The target was a C40 family peptidase from Mycobacteriales.

Target sequence: MTRAAATVEPPPPPAPVQASAPPPEPTPAAGSPVGAAAVAAAKSQLGTPYVWGGAAPGGFDCSGLTSWAYRQAGLEIPRVAADQTVGRQVSYQELQPGDLVLWSGHAAMYAGDGMIIEAGSPVQMNPVRTENLGMTFRGFWRPTG

Starting binder: EDWDDLSEEELEEVIELLKTENGISEEDARRVIKKAKERGFQASVKELPFEFRHAFDYVARNR

Computed backbone of the complex, before any changes:
Amino acid sequence: MTRAAATVEPPPPPAPVQASAPPPEPTPAAGSPVGAAAVAAAKSQLGTPYVWGGAAPGGFDCSGLTSWAYRQAGLEIPRVAADQTVGRQVSYQELQPGDLVLWSGHAAMYAGDGMIIEAGSPVQMNPVRTENLGMTFRGFWRPTG
Amino acid sequence: EDWDDLSEEELEEVIELLKTENGISEEDARRVIKKAKERGFQASVKELPFEFRHAFDYVARNR
Repeated sequence: MTRAAATVEPPPPPAPVQASAPPPEPTPAAGSPVGAAAVAAAKSQLGTPYVWGGAAPGGFDCSGLTSWAYRQAGLEIPRVAADQTVGRQVSYQELQPGDLVLWSGHAAMYAGDGMIIEAGSPVQMNPVRTENLGMTFRGFWRPTG
Repeated sequence: EDWDDLSEEELEEVIELLKTENGISEEDARRVIKKAKERGFQASVKELPFEFRHAFDYVARNR
């Protein structure tokens, strides 16, 4: 009796685990020059204190950092985190440097290698996450489209 | 002082700061505060969104 398993058995149905397991790192990709420039600008501000309403070197709030960083890269995005859902929404696996990670009241920027950069206290890098203690997650957004 | 010691009036001040300074919706602000109270202040401090930590610290320091 010959084996026929390679041609007869369909693959098991996909069982995507989207939010409950530690995600693998996103697929490496270079991203756009604008996104990369925004990340470089944000990284130049590591250590800067959190300041409500801050949007310039010396002090940033969450969306002040992201909007300032993109302005250095030549692209205007809205000032308020709730409005930064612009361009194209991307999946976790599609994340590229410069993509925004957005909640209803917080904004961060994907910096590559599974890390985000954000205006905490101080501007700092952390592993990418979607949880923010009950703040509504608004998705991952690529301002350049 | 921790969140459990803040009066209801002080919690409303936190909510007002978050709305005016960060643009956070009242619904989201109250949801985060509710989750933090359910977990206990010490357990939730490091999980608090940065915006909330600043608001609570401000109100507590100016009591």

Every structure described here, like every gain, loss or lack of change in binding, was computed rather than measured.

Round 1 made p.Glu21Tyr in the binder's first helix, and predicted binding improved. Both side chains rested against target Trp52, but an aromatic ring plausibly suited the indole better than a carboxylate did. The variant became the parent, the design on which mutations were made until a better one replaced it.

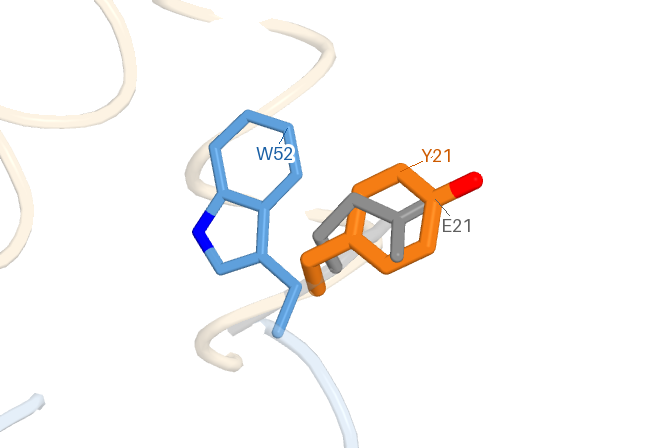
The p.Glu21Tyr mutation beside target Trp52, with the old side chain gray, the new one orange and the target blue. Here and below, any dashes link polar atoms that lie close in one sampled model; only those that persist from model to model count as bonds in the text.

Round 2 combined p.Tyr21Phe with p.Asp28Arg and p.Arg39Lys in helix 2, which seemed to diminish predicted affinity. Phe21 and Lys39 kept their contacts. Arg28 still hydrogen-bonded to target Ser104 and reached Met135, but lacked aspartate's bonds to Thr136. Binder Arg31 also let go of Thr136, while Ile24 and Ala55 lost their packing. Disturbing this polar network may have been the cost, although no mutation was tested alone.

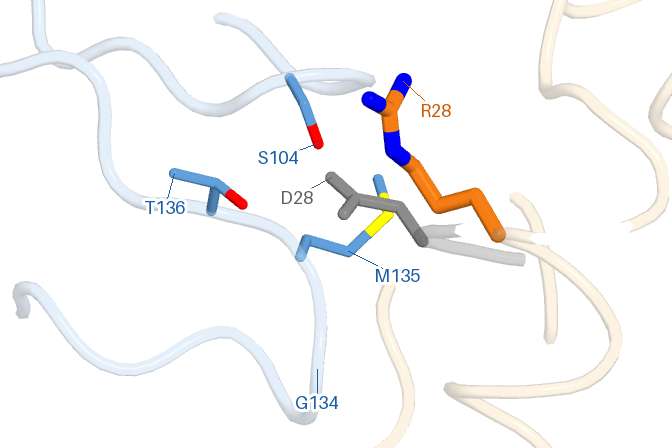
The p.Asp28Arg mutation with target Ser104, Gly134, Met135 and Thr136.

When round 3 introduced p.Tyr21Lys and p.Arg31Lys into the parent, modelled binding improved, and both were kept. Lys21 lay against target Trp52, where a long, positively charged side chain could complement the electron-rich ring. Lys31 kept arginine's hydrogen bond to the backbone of target Gly134 and packed against that residue, but lost the bond to Thr136. Either lysine could have supplied the gain.

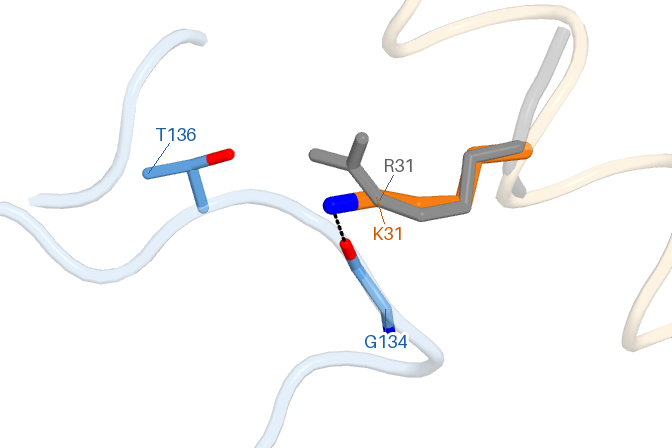
The p.Arg31Lys mutation with target Gly134 and Thr136.

The p.Ile24Lys variant of round 4 was predicted to bind far more weakly. Ile24, in the loop between helices 1 and 2, had covered target Gly105; with lysine, the binder could not be placed reliably. A charge was probably a poor substitute for a branched hydrocarbon at this close approach.

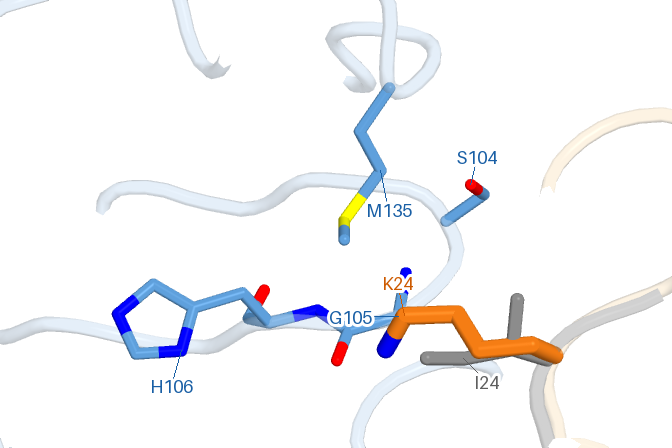
The p.Ile24Lys variant overlaid on the parent's pose, near target Ser104, Gly105, His106 and Met135.

For p.Phe41Leu, in helix 3, predicted binding deteriorated sharply in round 5. No dependable complex emerged, yet Phe41 had made no consistent contact with the target, so the contacts did not explain the loss.

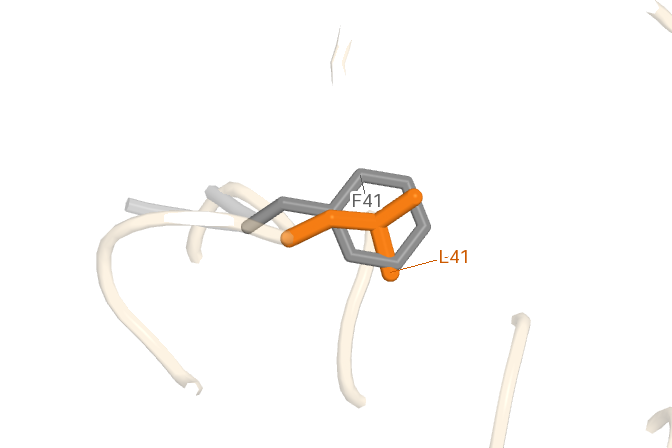
The p.Phe41Leu variant overlaid on the parent's pose, with no target residue close enough to draw.

In round 6, p.His54Arg in helix 4 appeared to reduce computed affinity greatly. Histidine had touched both Tyr50 and Trp52 of the target. Arginine reached only Trp52, and binder Leu17 and Tyr58 lost their hold on that tryptophan. The compact ring probably fitted this aromatic pair in a way the longer side chain could not.

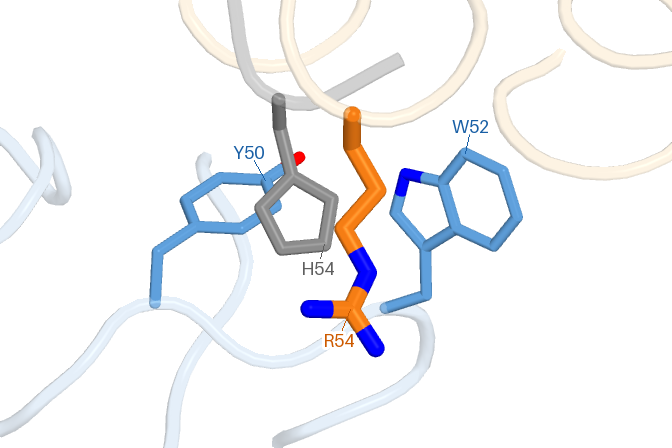
The p.His54Arg mutation with target Tyr50 and Trp52.

With p.Glu47Lys and p.Phe52Tyr added in round 7, predicted binding was much weakened, and the binder's placement became uncertain. Glu47 in helix 3 had only grazed target Leu133, whereas Phe52 in helix 4 had leaned on Met135. A hydroxyl may have been unwelcome beside that nonpolar side chain, but the charge reversal could also have mattered.

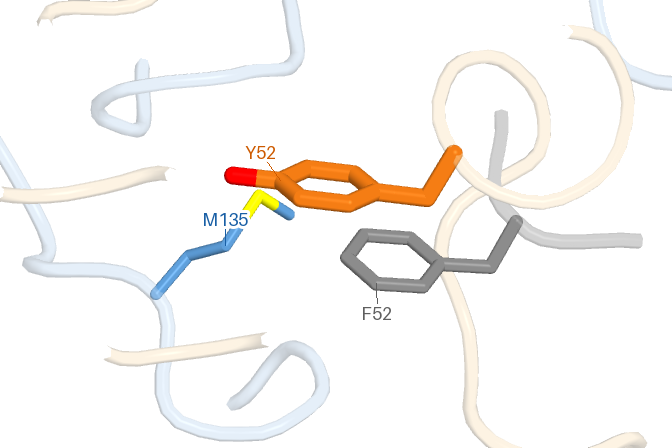
The p.Phe52Tyr mutation with target Met135.

Round 8 brought together p.Ala36Leu, p.Phe50Asp and p.His54Phe. All told, the variant was expected to bind far more weakly, and it had no convincing bound arrangement. Binder Phe50, in helix 4, had lain across target Glu118, Gly120 and Gln124, so aspartate removed a broad surface and risked repelling Glu118. Its effect could not be separated from replacing His54 or enlarging Ala36, which had brushed target Leu133.

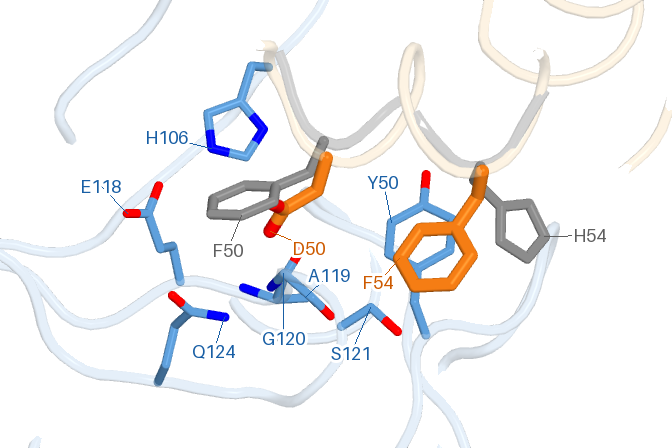
The p.Phe50Asp and p.His54Phe mutations overlaid on the parent's pose, near target Tyr50, His106, Glu118, Gly120 and Gln124.

For round 9's combination of p.Gly23Glu, p.Phe41Leu and p.Ser44Ala, predicted binding persisted essentially unchanged, and the parent stayed. Loop residue Gly23 had skimmed target Ser104, while glutamate reached Val80. Positions 41 and 44 made no lasting target contact. Leu41, so costly alone, was tolerated here, suggesting that its effect depended on the surrounding sequence.

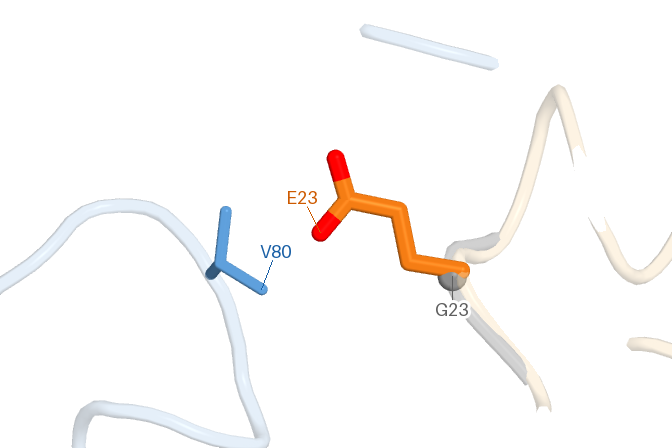
The p.Gly23Glu mutation with target Val80.

Round 10 joined p.Gly23Glu to p.Phe56Met and p.Ala60Leu, which seemed to enhance modelled affinity, and all three were carried forward. Glu23 again met target Val80, while binder Arg39 left target Leu133. The Val80 contact had brought no net gain in round 9, so the accompanying mutations probably mattered, although neither new helix 4 residue steadily touched the target.

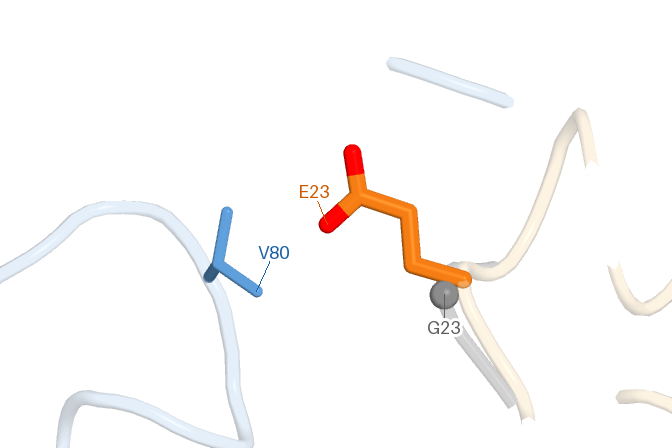
Target Val80 beside the binder's p.Gly23Glu mutation.

When p.Trp3Tyr, p.Phe41Leu and p.Val45Lys entered the parent in round 11, predicted binding improved, making this the new parent. Neither position 3, near the amino terminus, nor the two helix 3 positions engaged the target consistently. However, binder Glu47 and Leu48 now settled against target Leu133, perhaps because the mutations adjusted how helix 3 sat.

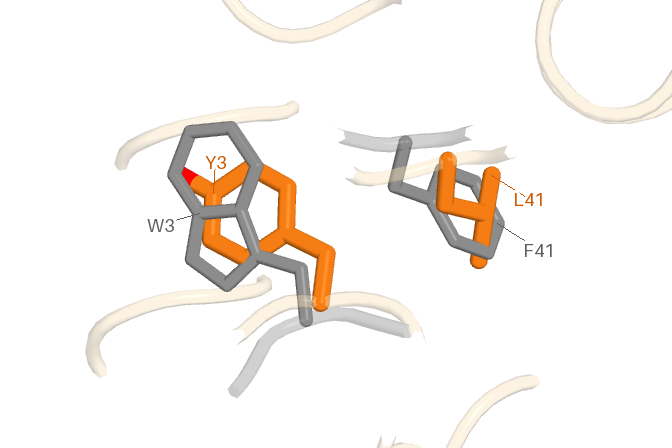
The p.Trp3Tyr and p.Phe41Leu mutations, with no target residue close enough to draw.

The round 12 variant, carrying p.Ile24Thr, p.Phe50Asn and p.Tyr58Phe, was computed to bind much more weakly. Thr24 scarcely reached target Ser104 and Gly105. Asn50 hydrogen-bonded to the backbone of target Ala119 and still touched Gly120, but gave up Glu118 and Gln124. Phe58 stayed on target Trp52. The new hydrogen bond apparently could not repay the lost packing.

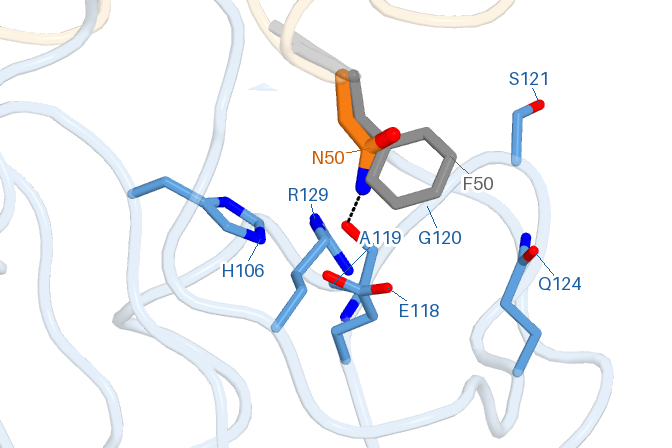
The p.Phe50Asn mutation among target residues including Glu118, Ala119, Gly120 and Gln124.

For p.Phe50Lys, tested alone in round 13, expected binding fell steeply, and no reliable pose was found. Lysine might have paired with target Glu118, yet it did not replace phenylalanine's contribution. This patch seemed to need a flat, nonpolar face more than an opposite charge.

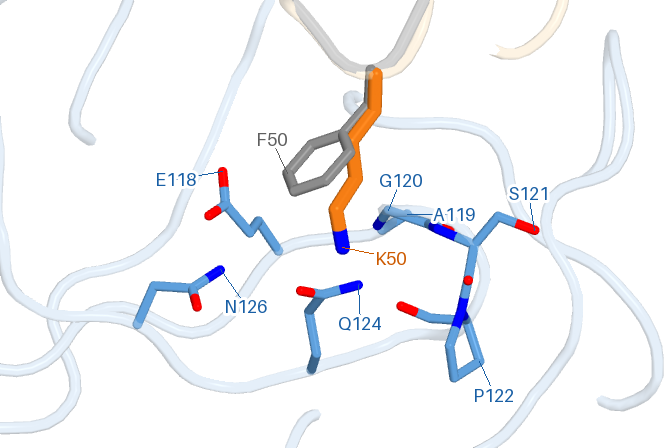
The p.Phe50Lys variant overlaid on the parent's pose, near target Glu118, Gly120 and Gln124.

In round 14, p.Lys21Asp with p.His54Arg appeared to cut predicted affinity severely, leaving the complex poorly defined. Both original residues had contacted target Trp52. Arg54 had already been damaging in an earlier parent, so any further cost of a short, negative side chain beside the indole remained unknown.

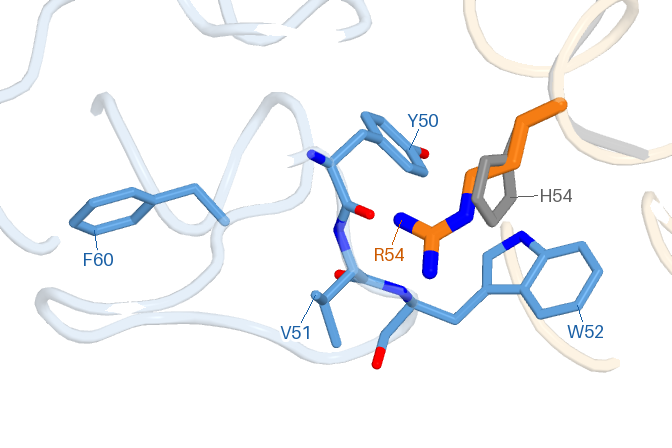
The p.His54Arg mutation overlaid on the parent's pose, near target Tyr50, Val51, Trp52 and Phe60.

When round 15 introduced p.Asn22Ser, p.Phe50Glu and p.Glu51Asn, modelled binding was greatly weakened, with no trustworthy placement. In the parent, Asn22 of helix 1 had hydrogen-bonded to target Tyr50 and Trp52, and Glu51 of helix 4 to target His106. Shorter side chains might not have spanned those gaps, though losing Phe50 could have been enough.

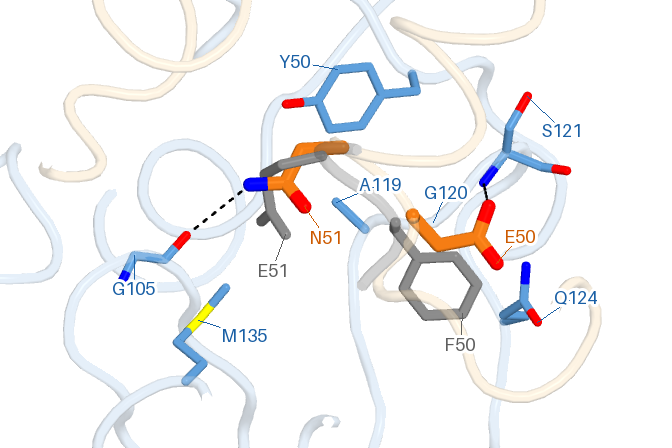
The p.Phe50Glu and p.Glu51Asn mutations among target residues including Tyr50, Gly105, Gly120 and Gln124.

Round 16 paired p.Asn22Ile with p.Glu47Asp. Overall, the variant was predicted to bind far less well, and its pose was unresolved. Isoleucine's side chain could not reproduce asparagine's hydrogen bonds, and aspartate offered less reach toward target Leu133. Either might have been responsible.

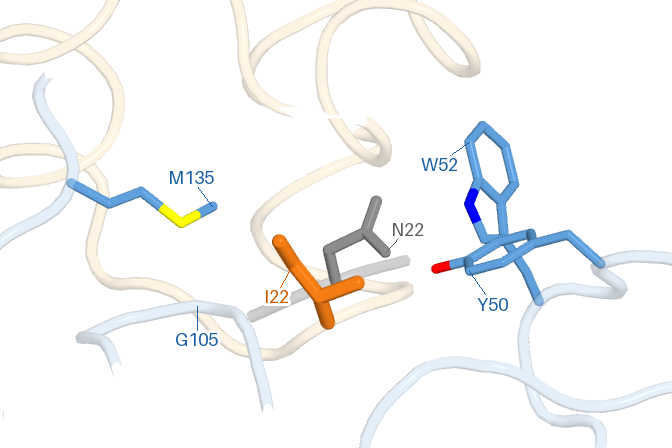
The p.Asn22Ile mutation with target Tyr50, Trp52, Gly105 and Met135.

For p.Lys21Arg, p.Glu47Arg and p.Glu51Arg in round 17, computed binding deteriorated greatly, and no credible complex was obtained. The original residues had contacted target Trp52, Leu133 and His106, respectively. Losing Glu51 as a hydrogen-bond partner for His106 was a plausible cause, but added bulk and positive charge elsewhere could have contributed.

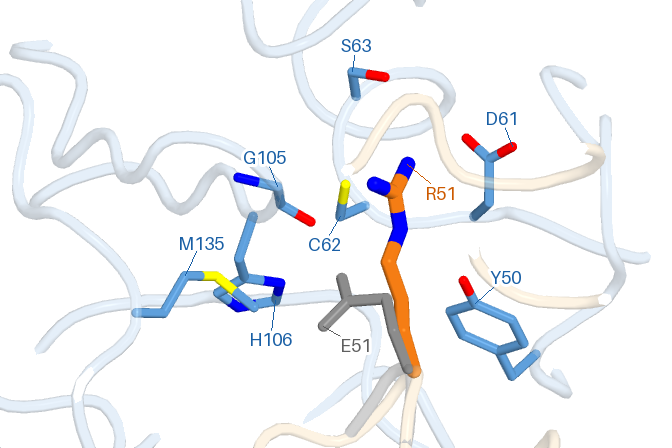
The p.Glu51Arg mutation overlaid on the parent's pose, near target Tyr50, Cys62, Gly105 and His106.

The best design was therefore the one from round 11, predicted to bind far better than the start. It carried p.Trp3Tyr, p.Glu21Lys, p.Gly23Glu, p.Arg31Lys, p.Phe41Leu, p.Val45Lys, p.Phe56Met and p.Ala60Leu.

Final binder: EDYDDLSEEELEEVIELLKTKNEISEEDARKVIKKAKERGLQASKKELPFEFRHAMDYVLRNR

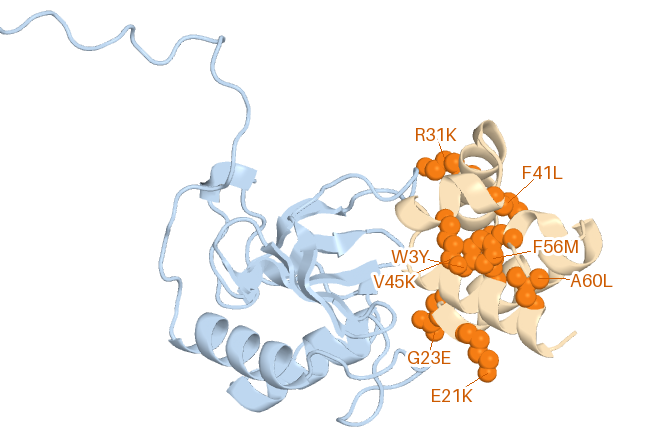
The final complex, with the target pale blue, the binder pale orange and side chains that differ from the start as orange spheres.

The predictions favored a binder that surrounded target Trp52 with Leu17, Lys21, His54 and Tyr58, while Asn22 hydrogen-bonded to both that tryptophan and target Tyr50. Position 21 did better with tyrosine than glutamate, and better again with lysine when Lys31 came too. The clearest interface preferences, each backed by a single mutation, were branched, nonpolar Ile24 over target Gly105, aromatic Phe50 across target Glu118, Gly120 and Gln124, and compact His54 against the target's aromatic pair.

The favored design also covered target Leu133 and Met135 with hydrocarbon from Val32, Lys35, Glu47, Leu48, Pro49 and Phe52. It offered hydrogen-bond partners in Asp28 for target Ser104, Lys31 for Gly134 and Thr136, and Glu51 for His106, though none was tested alone. The changes to avoid were charged or small polar residues at binder positions 24 and 50, arginine at 54 and, less certainly, charge reversals at 28, 47 and 51. Mutations away from the interface also mattered, but had to be judged in combination.